User: My target is a Chlorovirus thioredoxin: MRTFHFCRYTYISTKHHYVFCLDYYIRMQTISVGTHLQLFRGIQSGRRHAIVKFTSKGCLACRKMTREFAKMSEVPVDVYDVEYFDNKALGNFFSIKSVPTAILFEGGAQIYRVSGIKGVQDFMNITSGIAANELCIINWDA
My starting design is a 66-residue minibinder: QRRIIMTDEELDATLNYIAKNKDKLEKRLKKRGLAEGADVQRVFIMLMANISEEEAEKALKKLIKE
Where do they meet?

Reply: At a mostly helical target patch around F40, F93 and F94. The binder's first helix reaches target H36, A89 and N92, while its second extends toward Q44 and the loop and strand from G107 to Q110. The structures and binding outcomes here are all predictions, with no measurements behind them.

User: For the first trial I'm thinking about I51L/S52P in the binder's loop. I51 only grazes target R41, and S52 has no lasting contact. Worth it?

Reply: Probably, yes. A large gain in binding is predicted, so this becomes the baseline, the design that further swaps build on. Neither new residue settles against the target, and binder M48 loses its contact with target L37, so the contacts don't explain the gain. Proline might stiffen the loop.

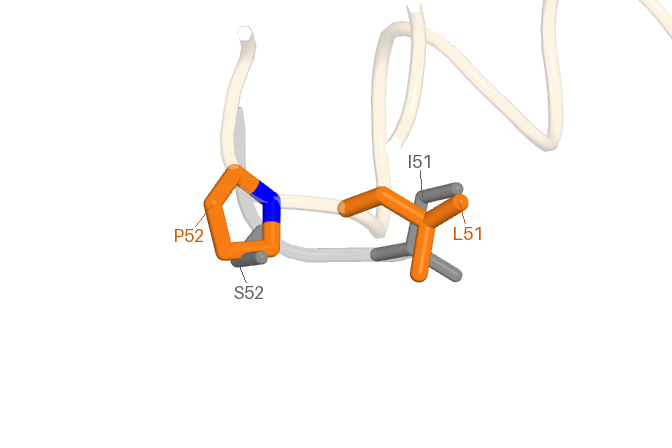
I51L/S52P, with old side chains gray and new ones orange; target residues, blue elsewhere, are too distant to appear. Each close-up shows one of several predicted models, with close polar atoms joined by dashes; the description keeps to bonds found in a majority of the models.

User: Binder L11 rests on target H36, and L15 on target A89, L90 and F93. Does L11V/L15T damage the interface?

Reply: Yes, binding is expected to suffer badly, and no reliable bound arrangement emerges. Both replacements are shorter and branch close to the backbone, which may leave gaps and weaken the helix. The baseline stays.

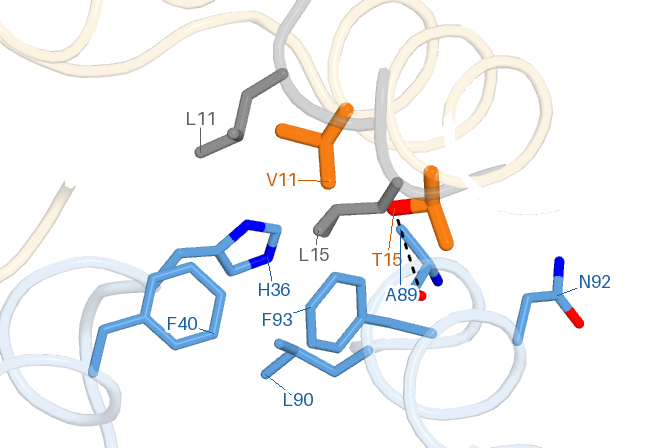
L11V/L15T near target H36, F40, A89, L90 and F93.

User: I'm planning A19D/F44Y. A19 touches target N92, and F44 lies against target F40 and F93. What happens to binding?

Reply: Predicted binding drops sharply, with no dependable placement of the binder. A charge beside target N92 or a hydroxyl among the target's rings could be costly to bury. Neither swap is kept.

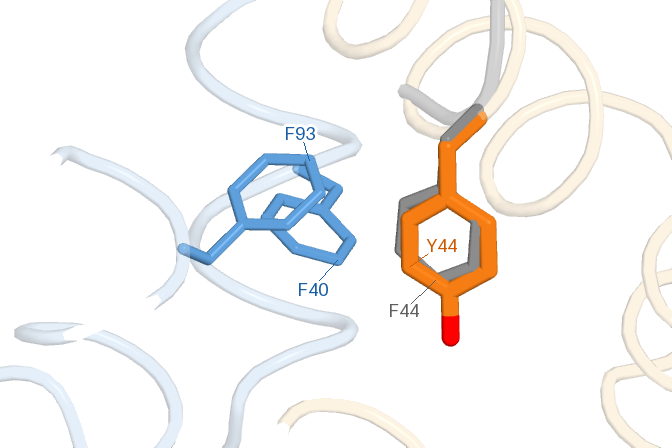
F44Y beside target F40 and F93.

User: L15 covers target A89, L90 and F93. Binder R42 hydrogen-bonds to target Q44 and the G107 and G108 backbone. Any binding benefit from L15Q/R42W?

Reply: None. The pair is a major predicted liability and is dropped. The complex is too uncertain to read contacts from, but glutamine may be too polar for that greasy spot, or tryptophan too bulky for the target's loop.

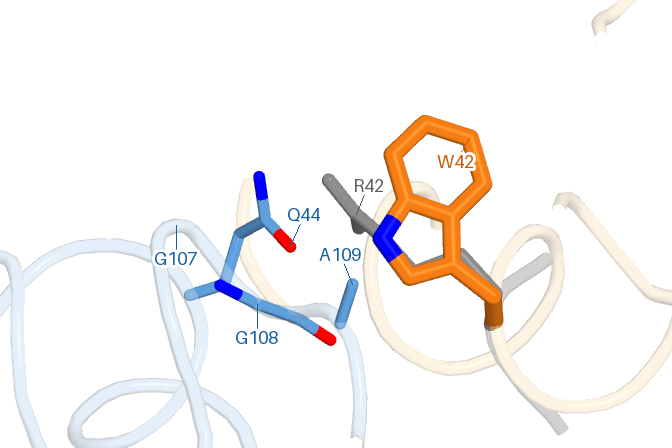
R42W with target Q44, G107, G108 and A109.

User: F44 contacts target F40 and F93, and binder M46 contacts target Q44. Tell me whether F44R/M46A binds better or worse than the baseline.

Reply: Far worse, by prediction, and without a trustworthy binding position. Arginine probably suits the target's aromatic patch poorly, while alanine may fall short of target Q44.

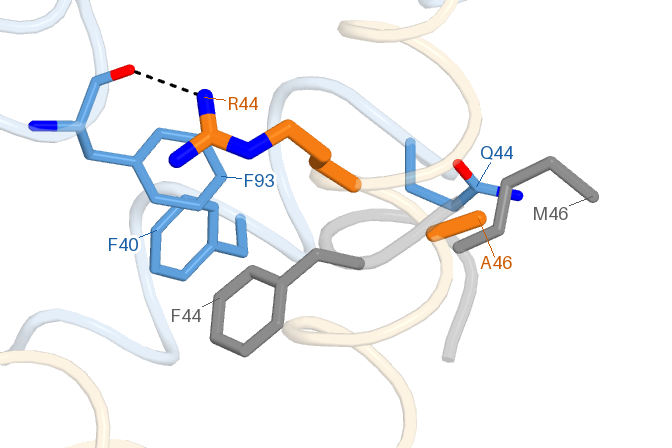
F44R/M46A with target F40, Q44 and F93.

User: I45 nestles among target F40, I43, F93 and F94, and binder A49 meets target R41 and Q44. Is I45F/A49L worth a trial?

Reply: Probably not; binding is predicted to fall steeply, and the binder finds no convincing fit. Both swaps add bulk, which may hold the second helix away from the target.

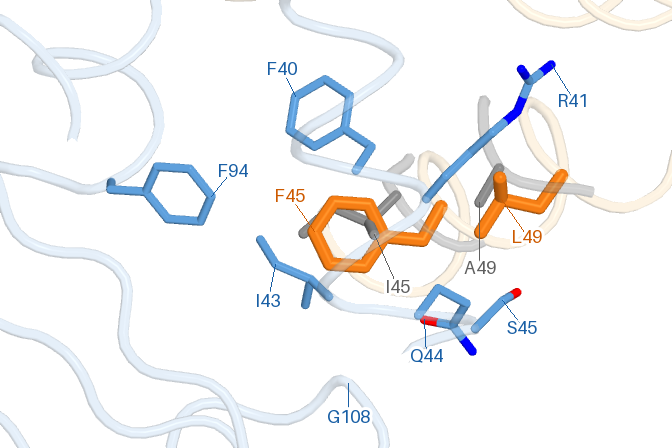
I45F/A49L among target F40, R41, I43, Q44 and F94.

User: Binder Q41 lies on target F93 and hydrogen-bonds to its backbone and to Q110. With F44 on target F40 and F93, would Q41N/F44L harm the interface?

Reply: Yes, modelled binding suffers greatly, leaving the new contacts unresolved. Asparagine may be too short for those hydrogen bonds, and leucine lacks the flat ring that probably fits the target's phenylalanines.

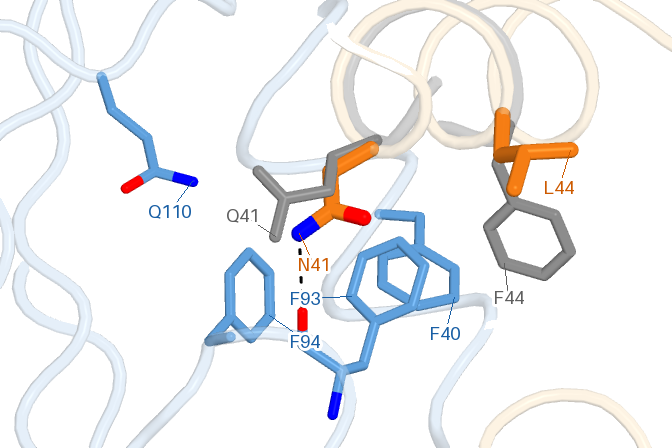
Q41N/F44L near target F40, F93, F94 and Q110.

User: Suppose I introduce F44L/M48Y. Both old residues touch target F40, and F44 also touches target F93. What happens?

Reply: Computed binding decreases heavily, with no credible complex, so the baseline stands. F44L is common to this loss and the previous one, which makes it a suspect, though tyrosine could also crowd target F40.

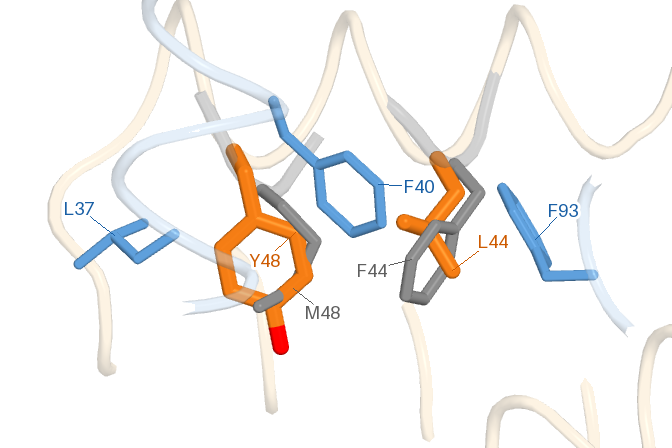
F44L/M48Y beside target L37, F40 and F93.

User: L11 sits against target H36, and M46 against target Q44. Any benefit from L11M/M46Y?

Reply: Yes, a predicted benefit, and both swaps join the baseline. M11 keeps target H36 and also reaches F40, while Y46 stays on target Q44. Methionine's flexible length or tyrosine's broad face may improve packing; this trial can't separate them.

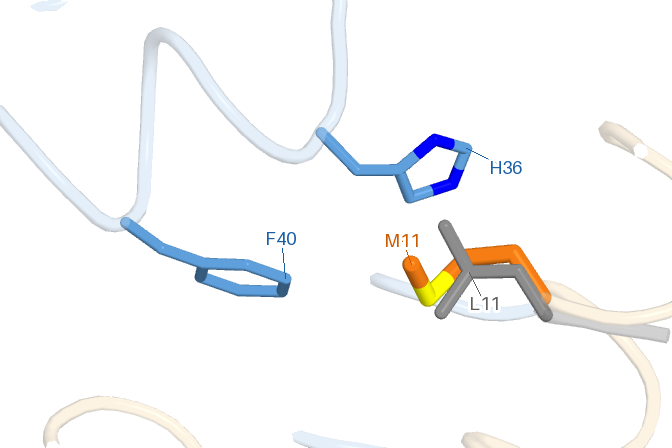
L11M with target H36 and F40.

User: Binder D12 hydrogen-bonds to target H36 and touches A89, while binder I18 touches target F93. Is D12N/I18V better or worse than the baseline?

Reply: Neither; predicted binding looks about equal. N12 keeps the same hydrogen bond and packing, and V18 still reaches target F93, suggesting that the charge and the extra carbon are dispensable. The baseline retains D12 and I18.

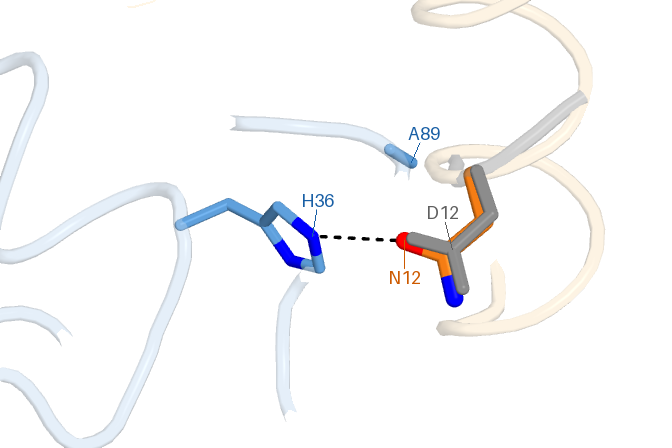
D12N with target H36 and A89.

User: I'm considering I18V/F44K. Both old residues lean on target F93, and F44 on target F40 too. Worth it?

Reply: Probably not; a large fall is predicted, with no clear docking arrangement. Since I18V is tolerated alongside D12N, F44K is the likelier cause, presumably because it trades ring packing for a charge in a hydrophobic patch.

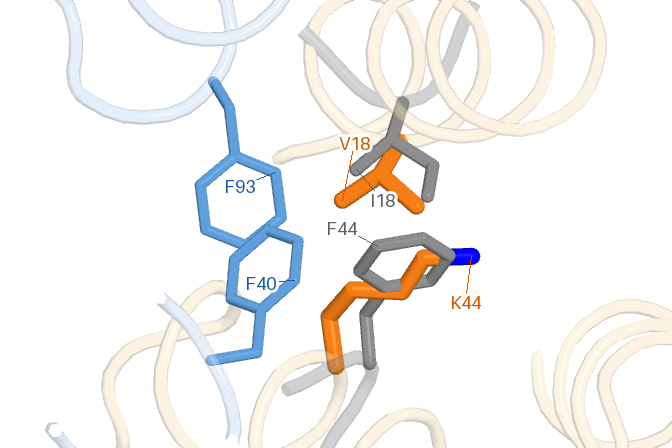
I18V/F44K beside target F40 and F93.

User: Binder L29 makes no regular target contact. R42 now hydrogen-bonds to the target's G107 backbone and rests along G108 and A109. Does L29M/R42Y damage the interface?

Reply: No, binding is expected to benefit, and this becomes the baseline. Y42 lies on target G108 and A109 without the hydrogen bond, perhaps because a flat ring suits such small residues. M29 has no stable target contact either, but could contribute through the binder's fold.

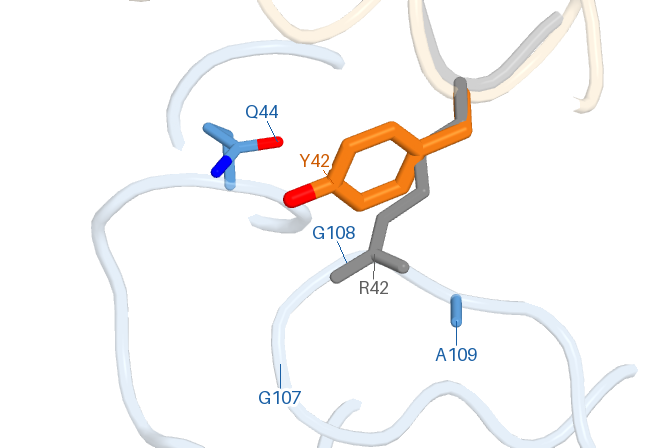
R42Y near target Q44, G107, G108 and A109.

User: I'm planning N16D/Y42R. N16 touches target A89 and hydrogen-bonds to N92, and Y42 covers target G108 and A109. What does binding do?

Reply: It decreases in the prediction, so the pair is set aside. D16 keeps asparagine's contacts, and R42 regains its bond to target G107, but binder Q41 loses its bond to target Q110. That fits a preference for tyrosine at binder position 42, although the new charge at 16 may also matter.

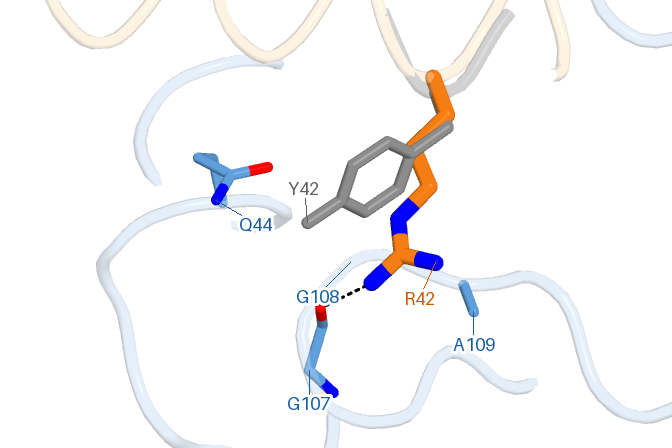
Y42R near target Q44, G107, G108 and A109.

User: With Y42 on target G108 and A109, and I45 among target F40, I43, F93 and F94, is there any gain from Y42M/I45L?

Reply: None; it's a predicted liability. M42 holds only target A109. L45 keeps isoleucine's partners and adds target Q44, while binder Q41 again loses target Q110. Losing the ring or changing the branching might shift the helix.

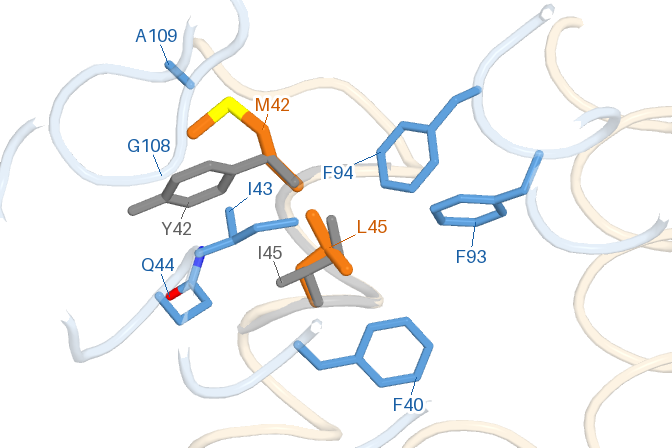
Y42M/I45L among target F40, I43, Q44, F93, F94, G108 and A109.

User: N16 meets target A89 and N92, and Y46 meets target Q44. Does N16K/Y46K leave binding better or worse than the baseline?

Reply: Much worse, as modelled. K16 touches target A89 but loses the hydrogen bond to N92, and K46 remains on target Q44. Binder L15 gains target H36, but binder A19 and Q41 lose target N92 and Q110, respectively. The long, charged lysines may unsettle how both helices sit.

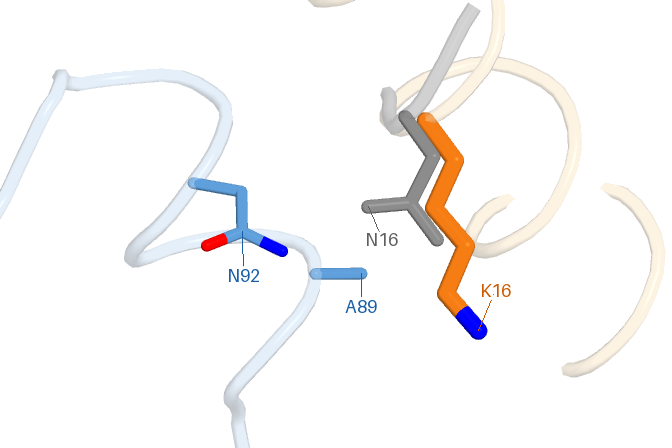
N16K with target A89 and N92.

User: What about N16D/Y46D, starting from those same contacts with target A89, N92 and Q44? Worth it?

Reply: Probably not; binding is predicted to fall. D16 preserves its contacts, D46 and binder Y42 hydrogen-bond to target Q44, and binder N50 bonds to target S45. These contacts don't account for the loss, though pulling water off the new charges may cost more than the bonds repay.

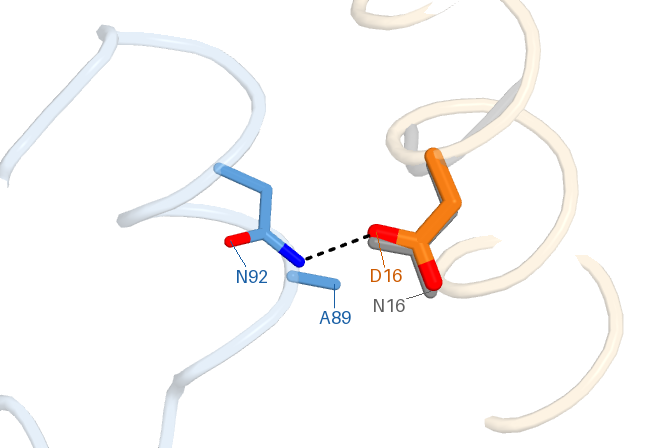
N16D with target A89 and N92.

User: Q41 hydrogen-bonds to the target's F93 backbone and Q110, while binder N50 just brushes target Q44 and S45. Would Q41M/N50Y hurt the interface?

Reply: Yes, binding is expected to suffer. M41 sits against target F93 and F94, and Y50 against target Q44. Methionine cannot reproduce glutamine's hydrogen bonds, and the added packing may not compensate.

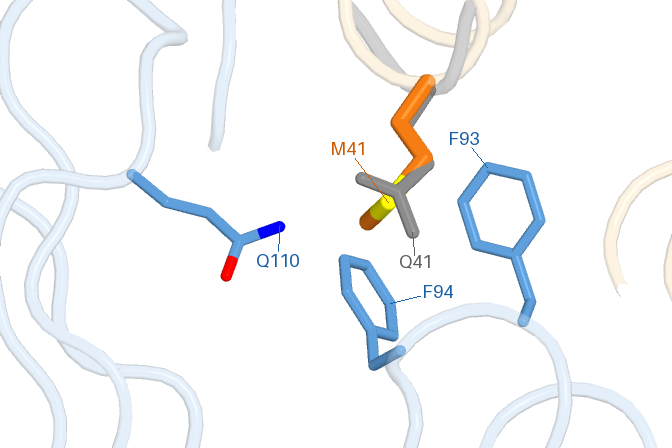
Q41M beside target F93, F94 and Q110.

User: Which design comes out best, and what does this target want?

Reply: The best carries L11M/L29M/R42Y/M46Y/I51L/S52P. It is predicted to bind far better than the start, with a confidently modelled interface: QRRIIMTDEEMDATLNYIAKNKDKLEKRMKKRGLAEGADVQYVFIYLMANLPEEEAEKALKKLIKE

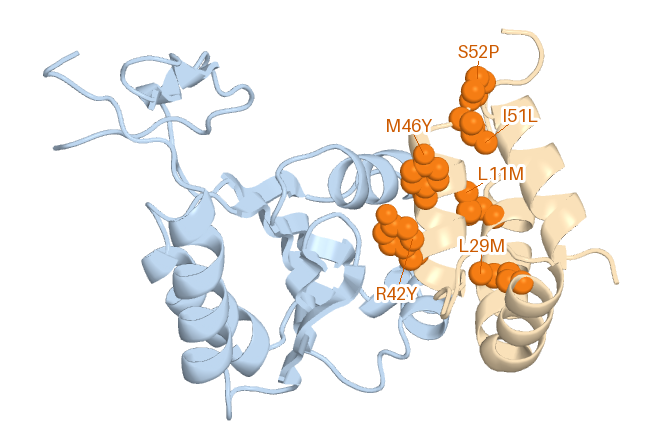
The final complex, with the target pale blue, the binder pale orange and side chains changed from the start as orange spheres.

The predictions favor a hydrophobic center, with binder L15, I18, F44, I45 and M48 over the target's F40 and F93 patch and a small A49 alongside. F44 has the strongest case, since every pair that replaces it loses heavily. Around this center they favor neutral amides at binder 16 and 41, bonding to target N92, Q110 and the F93 backbone. Either aspartate or asparagine appears to serve at binder 12, facing target H36.

At the rim they favor binder M11 reaching target F40, Y42 over target G108 and A109, and Y46 on target Q44. The binder's L51/P52 loop also helps without any lasting contact.

They disfavor pairs that put charge, polarity or extra bulk into the center, or charge at binder 16 and 46, even where new hydrogen bonds form. Because the swaps all come in pairs, each single-residue preference remains an inference.